Scientist: The target is GrlR, a negative regulator of type III secretion: MLEALWSVEFHAVGGHGPLNHGAGVVVFETDRIFGGDSRYFYTGNYTTSNGTVTAMLTSTHYAGPIESIIGPDKITTFQLAGKIEQQRITVSGYVVGKPNVMVNATLTRRAELP

The starting nanobody is: EVQLVESGGGVVQPGGSLRLSCAASGFTLSSYLTYWYRQAAGIERELIAYISRRGSANYVDSVKGRFTISRDNSENTMYLQMNSLRAEDTGLYYCARISLEEIRYSDFFPMDFHWGQGTLVTVSS

Predicted complex (target, then binder):
């Protein structure tokens, strides 16, 4: 059901400076998350229940300057939860270890897995 | 009712080992992401490890190679094997699952957890 390629648009709530949003892509497959943007790649796991999702997602720097919307760390783990609709997922969460650094994201279903 | 009960804590010397247990009732552990957290005195709880629905284990850097999270689905119990213990590992250890029954604070915050009561681990020479 959730298995597809999704685009993600995300906004830091406790982020810094003018970099308060970003965009990327993720794939949900089985119980795993893979994806990235131009500077960070993502790995993680998710669980679904009754139209909700919970996830653990790790963002790891691989290219370009370290200009994350959530700060300067090379590796950041997010604890996320949200609601699933047919073509849209809305999630929010926080950086593990920094619970006042929060993010919101909207995911849009873009392609079925081959 | 969702319940989590930790056990297995104690006093050990540096370099020692302990195995913590988390017995779950009211839900099936293997249907959720489930977590081990710890809390040292005067510090917020910190995530140390989690296990995915399909059993994939993940760790924070400070415990990688020393701690192993595992799960016995027939016992509905999660474990944390702790080896090569250090003084900084001292703290109250909790197992946890996110509460999916209510997502609040503009749909999302603060995120609620089901926690156990914790089990105390003391590493001292």
């Amino acid at each position: 059901m959730l298995e597809a390629l999704w685009s993600v648009e995300f906004h830091a709530v406790g982020g810094h400076g003018p970099l308060n949003h970003g965009a990327g892509v993720v794939v949900f497959e089985t119980d795993r998350i893979f994806g990235g943007d131009s500077r960070y790649f993502y790995t993680g796991n998710y669980t679904t229940s009754n139209g909700t999702v919970t996830a653990m997602l790790t963002s790891t720097h691989y290219a370009g300057p370290i200009e994350s919307i959530i700060g300067p760390d090379k590796i950041t783990t997010f604890q996320l939860a949200g609601k699933i609709e047919q073509q849209r997922i809305t999630v929010s969460g926080y950086v593990v270890g920094k619970p006042n650094v929060m993010v919101n994201a909207t995911l849009t279903r873009r392609a079925e897995l081959p | 009712e969702v319940q989590l009960v930790e056990s297995g804590g104690g006093v050990v010397q540096p370099g020692g080992s302990l195995r913590l247990s988390c017995a779950a009732s009211g839900f099936t552990l293997s249907s959720y992401l489930t977590y081990w957290y710890r809390q040292a005195a005067g510090i917020e709880r910190e995530l140390i490890a989690y296990i995915s629905r399909r059993g994939s284990a993940n760790y924070v850097d400070s415990v990688k190679g020393r701690f192993t999270i595992s799960r016995d689905n027939s016992e509905n119990t999660m474990y944390l094997q702790m080896n090569s213990l250090r003084a900084e590992d001292t703290g109250l250890y909790y197992c946890a699952r996110i509460s999916l029954e209510e997502i609040r604070y503009s749909d999302f915050f603060p995120m609620d957890f089901h926690w156990g009561q914790g089990t105390l681990v003391t590493v001292s020479s």

Colleague: Every structure and outcome here is computed, and none is measured.

Scientist: Numbering each chain sequentially, would Y35T+N58Q+L100N+F109N make the binder better?

Colleague: Probably not; it looks far worse. In the starting binder, Tyr35 rests against target Met56 and hydrogen-bonds to Gln79, Leu100 meets target Thr54, Phe109 covers target Ser92, Gly93 and Tyr94, and Asn58 grazes target Asn45. Polar replacements plausibly strip away hydrophobic contact, but the variant has no reliable placement, and no swap can be singled out.

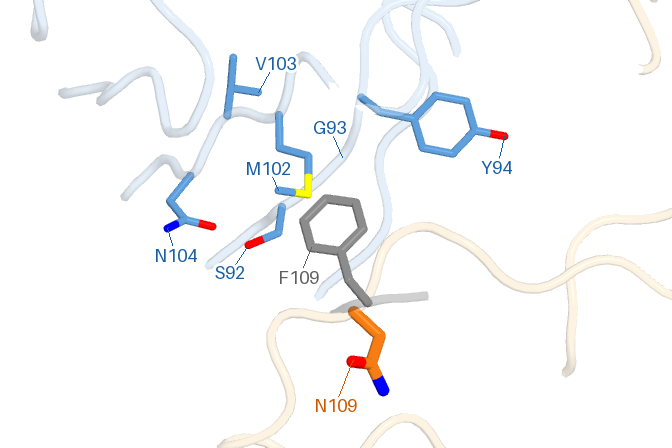
F109N, overlaid on the earlier pose, with the old side chain gray, the new one orange, and target residues including Ser92, Gly93 and Tyr94 blue. Throughout, dashed lines are the polar contacts of just the one model drawn; the text goes by what most predictions agree on, which may be fewer bonds.

Scientist: Is Y35F+S52R+N58I+I103M tolerated without loss of predicted affinity?

Colleague: No, much of it is lost, and the binding position becomes uncertain. Binder Phe35 lacks the hydroxyl that bonds to target Gln79, and arginine may crowd the spot where binder Ser52 bonds to target Asp31. The binder's contacts from Ile103 to target Thr52 and Ala81 are also at stake.

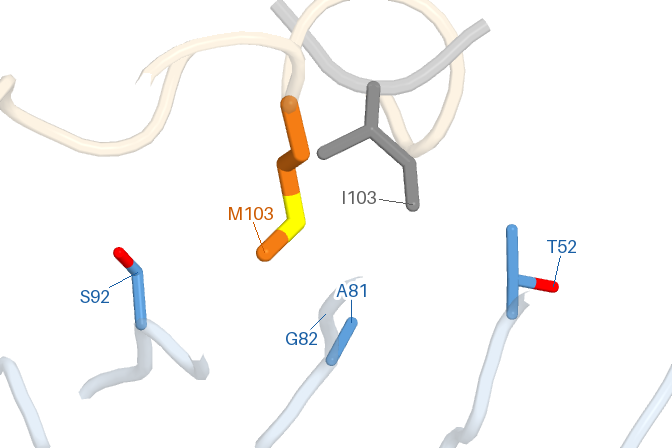
I103M beside target Thr52, Ala81, Gly82 and Ser92.

Scientist: Does F109L bring stronger predicted binding than the starting design?

Colleague: Yes, and it becomes the incumbent, the design to beat. Oddly, binder Leu109 has no stable contact, whereas the ring lay across target Ser92, Gly93 and Tyr94. Elsewhere, binder Leu33 gains target Met56, and binder Tyr105 gains target Lys83. The smaller side chain may let the CDR3 loop settle more favorably.

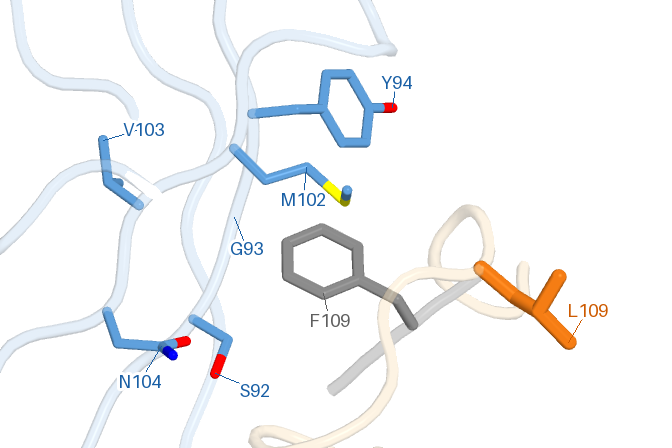
F109L near target Ser92, Gly93 and Tyr94.

Scientist: Would R53S hurt the binder's grip?

Colleague: No, binding is predicted to hold steady, so the incumbent stays. In CDR2, Arg53 leans on target Asp31, and serine hydrogen-bonds to it instead, suggesting that the positive charge is dispensable. Meanwhile, binder Tyr32 loses contact with target Thr47, and binder Leu33 loses target Met56 and its backbone bond to Thr47.

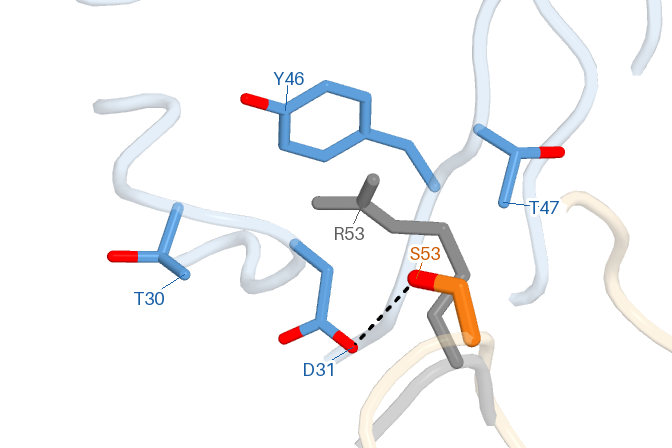
R53S with target Thr30, Asp31, Tyr46 and Thr47.

Scientist: Would R54W+I98S+M111H+F113H make the binder better?

Colleague: Probably not; it looks far worse, with no dependable pose. Binder Met111 spans target Gln79, Leu80, Ala81 and Tyr94, with binder Phe113 at that patch's edge and Ile98 against target Thr54. More polar side chains probably suit these strands poorly, though tryptophan could also disturb binder Arg54's place at target Thr30 and Asp31.

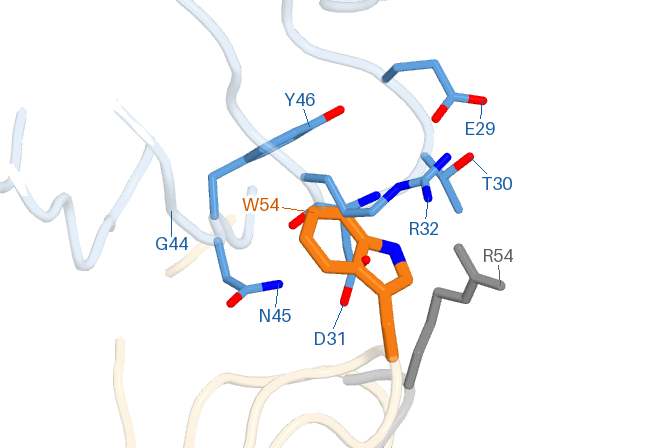
R54W, overlaid on the earlier pose, near target Thr30, Asp31 and Arg32.

Scientist: Is R54L tolerated without loss of predicted affinity?

Colleague: Yes, it is about unchanged, though the swap isn't kept. Binder Leu54 loses target Thr30 but retains the hydrogen bond to Asp31, which uses the binder's backbone and so needs no arginine. Binder Phe108 picks up target Ser92, while binder Tyr32 and Leu33 let go of target Thr47 and Met56, respectively.

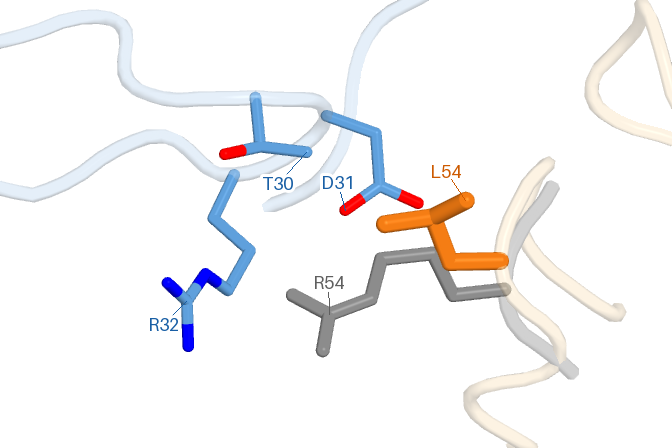
R54L beside target Thr30, Asp31 and Arg32.

Scientist: Does S52T+R53L+R54W+Y105D bring stronger predicted binding than the incumbent?

Colleague: No, modelled binding weakens sharply, and no convincing complex emerges. The CDR2 swaps remodel the stretch facing target Thr30, Asp31 and Asn45, while Y105D removes a ring lying against target Lys83 and Thr90. A greasier loop may sit badly beside acidic Asp31, but this step can't isolate that.

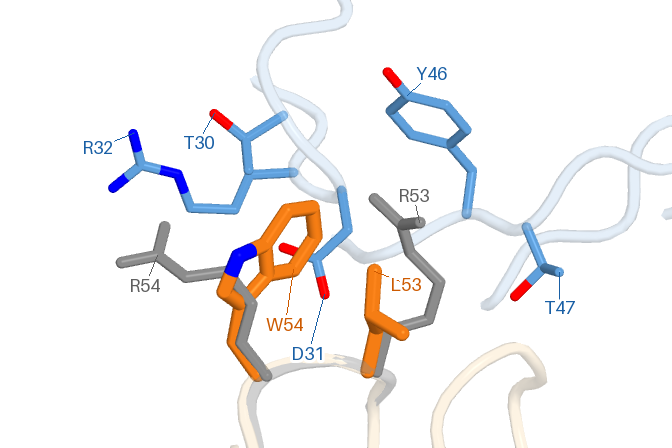
R54W and R53L, overlaid on the earlier pose, near target Thr30, Asp31 and Thr47.

Scientist: Would L33I hurt the binder's grip?

Colleague: Yes, it is predicted to weaken binding. In CDR1, either residue touches target Asn45, Tyr46, Ala55 and Met56 and makes a backbone hydrogen bond to Thr47. The contacts don't explain the loss; perhaps isoleucine's branch near the backbone fits less comfortably.

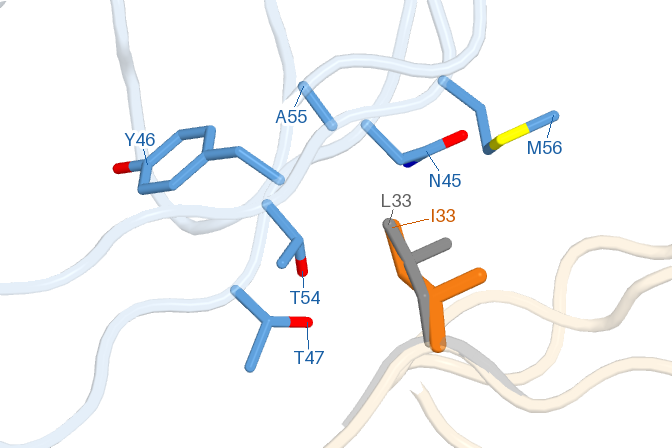
L33I among target Asn45, Tyr46, Thr47, Ala55 and Met56.

Scientist: Would Y32V+N58H+P110I+M111P make the binder better?

Colleague: Probably not; it looks worse. Binder Pro111 keeps only Ala81 of methionine's target patch, giving up Gln79, Leu80 and Tyr94. Binder Val32 still meets target Thr47, and Ile110 skims target Met102. New hydrogen bonds appear, including binder His58 to target Asn45, but the lost packing may outweigh them.

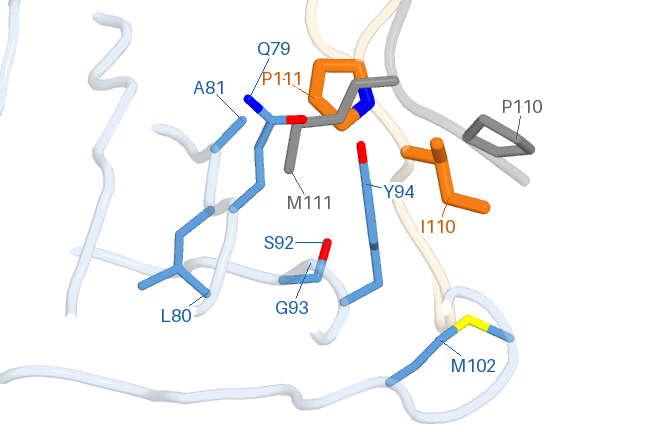
M111P and P110I with target Gln79, Ala81, Tyr94 and Met102.

Scientist: Is I98V tolerated without loss of predicted affinity?

Colleague: No, computed affinity drops. This CDR3 residue sits against target Thr54 either way, so the contacts offer no explanation. Valine is one carbon smaller and may fill the space less well in this design.

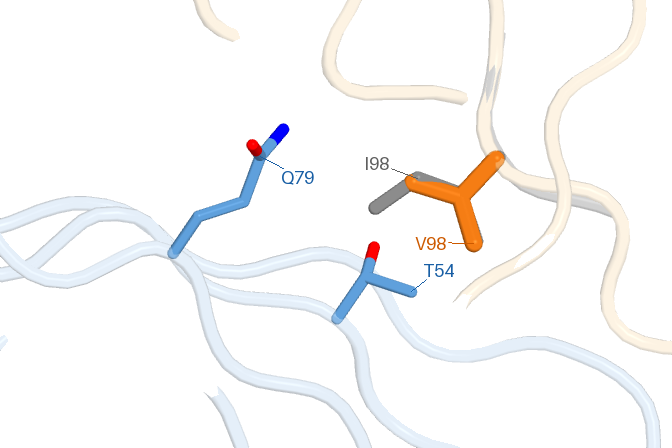
I98V beside target Thr54 and Gln79.

Scientist: Does Y32T+Y35F+S52N+I103Q bring stronger predicted binding than the incumbent?

Colleague: No, it comes out far weaker and can't be placed with confidence. In the incumbent, these positions touch target Thr47, Met56, Asn45 and Ala81, respectively. Losing the binder's Tyr35 hydroxyl or putting polar glutamine against the target's alanine could each contribute.

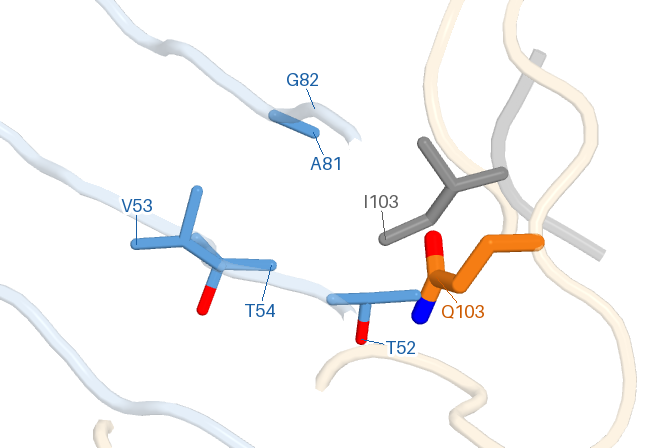
I103Q near target Thr52, Ala81 and Gly82.

Scientist: Would R53S+S56R+A57G+M111I hurt the binder's grip?

Colleague: No, it is predicted to improve it, and all these swaps join the incumbent. Binder Ile111 keeps methionine's whole patch, Ser53 bonds to target Asp31, and binder Arg56 and Gly57 make no lasting contact. Binder Tyr35 and Tyr50 gain hydrogen bonds to target Gln79 and Asn45, respectively, although Leu33 loses its backbone bond to target Thr47. Since R53S alone is neutral, the gain probably needs at least one of its companions.

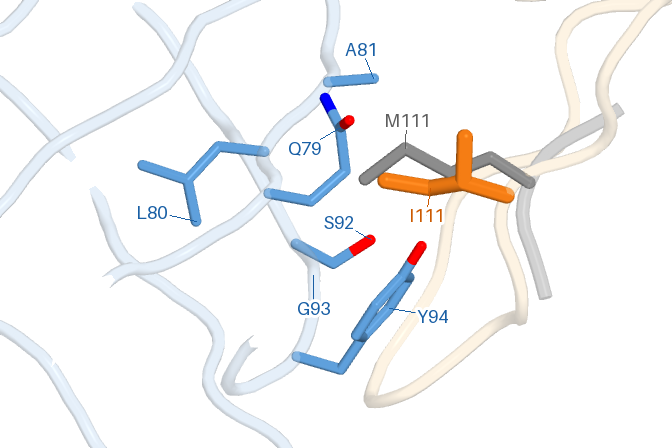
M111I against target Gln79, Leu80, Ala81 and Tyr94.

Scientist: Would Y32S+Y35F+Y50F+Y105R make the binder better?

Colleague: Probably not; it looks far worse and lacks a trustworthy pose. The phenylalanines keep the rings but can't make those hydrogen bonds to target Gln79 and Asn45. Binder Arg105 would also bring positive charge near target Lys83. Either could matter, while binder Tyr32 has only faint contacts to lose.

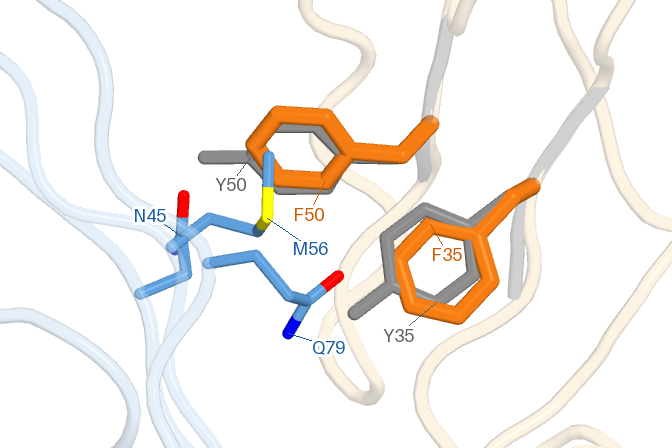
Y50F and Y35F, overlaid on the earlier pose, with target Asn45, Met56 and Gln79.

Scientist: Is Y35L+I103V+Y105L+I111V tolerated without loss of predicted affinity?

Colleague: No, the predicted loss is large, and the complex is left undefined. Every swap shrinks a side chain, including binder Tyr35 at target Met56 and Gln79, Tyr105 at target Lys83, and Ile111 at the patch around target Leu80. Hydrophobic character alone seems insufficient without the reach and hydrogen bonding.

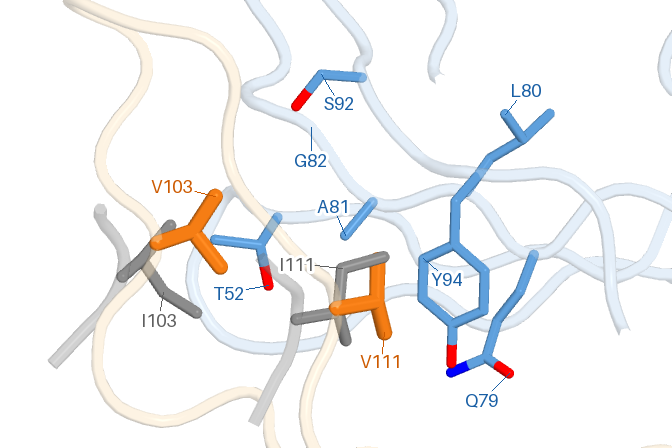
I111V and I103V near target Thr52, Gln79, Ala81 and Tyr94.

Scientist: Does L33I+L100K+F108K+I111V bring stronger predicted binding than the incumbent?

Colleague: No, modelled binding falls steeply, with no settled arrangement. Binder Phe108 lies on target Val13, Met102, Val103 and Asn104, a largely nonpolar surface that probably disfavors lysine. But L33I is already unfavorable alone, I111V trims an interface side chain, and L100K adds charge near target Thr52 and Thr54, so the cause stays open.

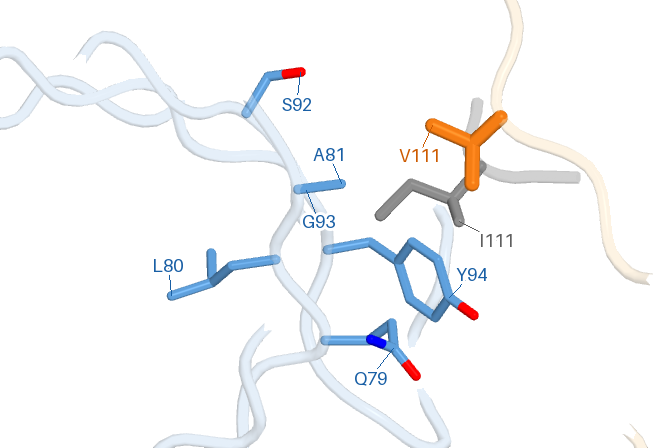
I111V, overlaid on the earlier pose, with target Gln79, Leu80, Ala81 and Tyr94.

Scientist: Would S31D+I98V+E101R+R104E hurt the binder's grip?

Colleague: No, the predicted grip improves, making this the incumbent. The contacts don't show why: binder residue 31 still brushes target Thr47, Val98 still meets target Thr54, and binder residues 101 and 104 have no steady partner on the target. I98V alone is worse in the earlier design, so the rearranged charges or the changed background may compensate.

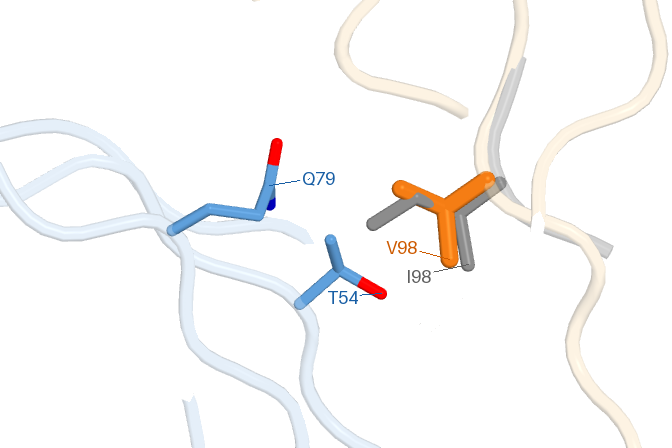
I98V with target Thr54 and Gln79.

Scientist: Would Y35L make the binder better?

Colleague: Probably not; it looks far worse. Leucine still touches target Met56 but can't hydrogen-bond to Gln79. CDR2 contacts shift too: binder Ser53 loses its bond to target Asp31, and binder Arg56 forms a salt bridge there. This step isolates Tyr35's importance, though it doesn't separate the ring's contribution from the hydroxyl's.

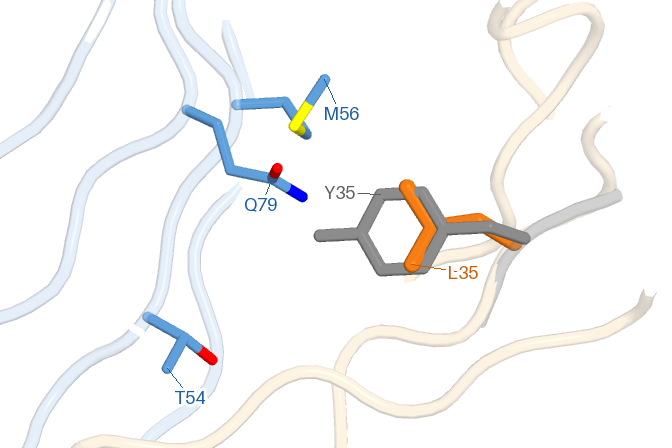
Y35L beside target Thr54, Met56 and Gln79.

Scientist: Is L33S+S52H+S53R+I111S tolerated without loss of predicted affinity?

Colleague: No, computed affinity falls a long way, and no credible pose remains. Serines replace binder Leu33 and Ile111, which cover the target strands around Ala55 and Leu80. Meanwhile, bulky residues replace the binder serines bonded to target Asp31. The likely result is gaps over the strands and crowding at the loop.

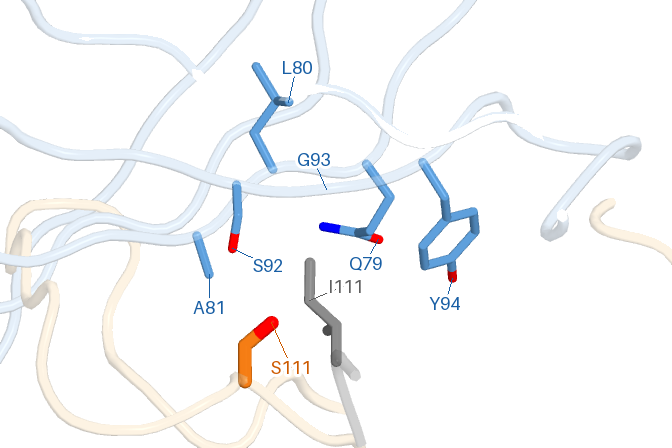
I111S, overlaid on the earlier pose, near target Gln79, Leu80, Ala81 and Tyr94.

Scientist: Does L33N+L100Y+I103Y+Y105K bring stronger predicted binding than the incumbent?

Colleague: No, it is predicted to be far weaker. Binder Asn33 trades leucine's broad packing for a hydrogen bond to the backbone of target Asn45, and Lys105 loses tyrosine's contact with target Lys83. There are gains: binder Tyr100 spreads over target Thr52 and Ala81 through Lys83, Tyr103 bonds to target Ser92, and Glu102 forms a salt bridge with target Lys83. These apparently can't repay the lost packing.

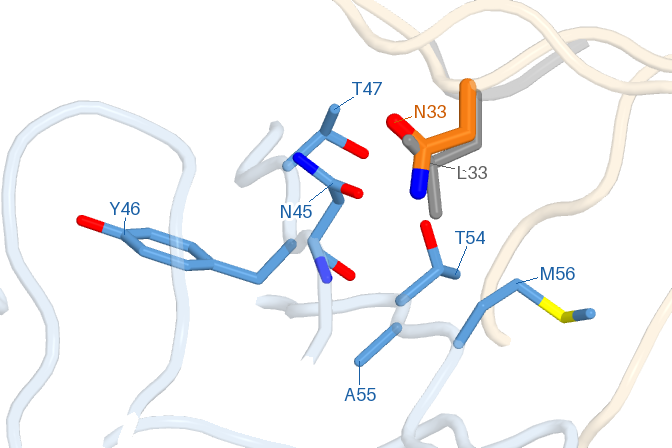
L33N among target Asn45, Thr47, Ala55 and Met56.

Scientist: Which design is best overall?

Colleague: The one carrying S31D+R53S+S56R+A57G+I98V+E101R+R104E+F109L+M111I. It is predicted to be far better than the start, with a confidently modelled interface: EVQLVESGGGVVQPGGSLRLSCAASGFTLSDYLTYWYRQAAGIERELIAYISSRGRGNYVDSVKGRFTISRDNSENTMYLQMNSLRAEDTGLYYCARVSLREIEYSDFLPIDFHWGQGTLVTVSS

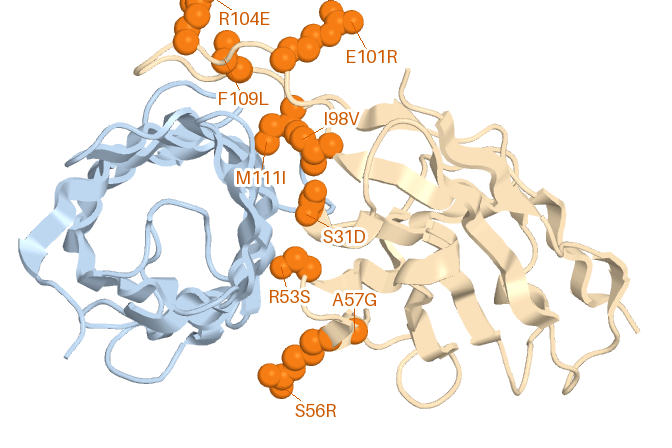
The final complex, with the target pale blue, the binder pale orange, and side chains that differ from the start as orange spheres.

Scientist: What does this target want from a binder?

Colleague: The predictions favor well-fitted hydrophobic side chains across its strands, supported by tyrosine hydrogen bonds. The clearest binder preferences are Tyr35, against target Met56 and Gln79, and Leu33, against target Asn45, Thr47, Ala55 and Met56. Grouped swaps give less direct support for binder Ile111 on target Gln79 through Ala81 and Tyr94, and for aromatic binder residues: Tyr50 at target Asn45, Tyr105 at target Lys83, and Phe108 around target Met102.

At the target's Asp31 loop, they favor small hydrogen-bonding residues, binder Ser52 and Ser53, while position 54 bonds through its backbone and accepts arginine or leucine. Binder position 109 does better with leucine than phenylalanine, and ends up with a backbone bond to target Ser92.

They argue against replacing binder Tyr35, reshaping Leu33, or putting small or polar residues at the hydrophobic contacts, even when new hydrogen bonds or salt bridges appear in exchange.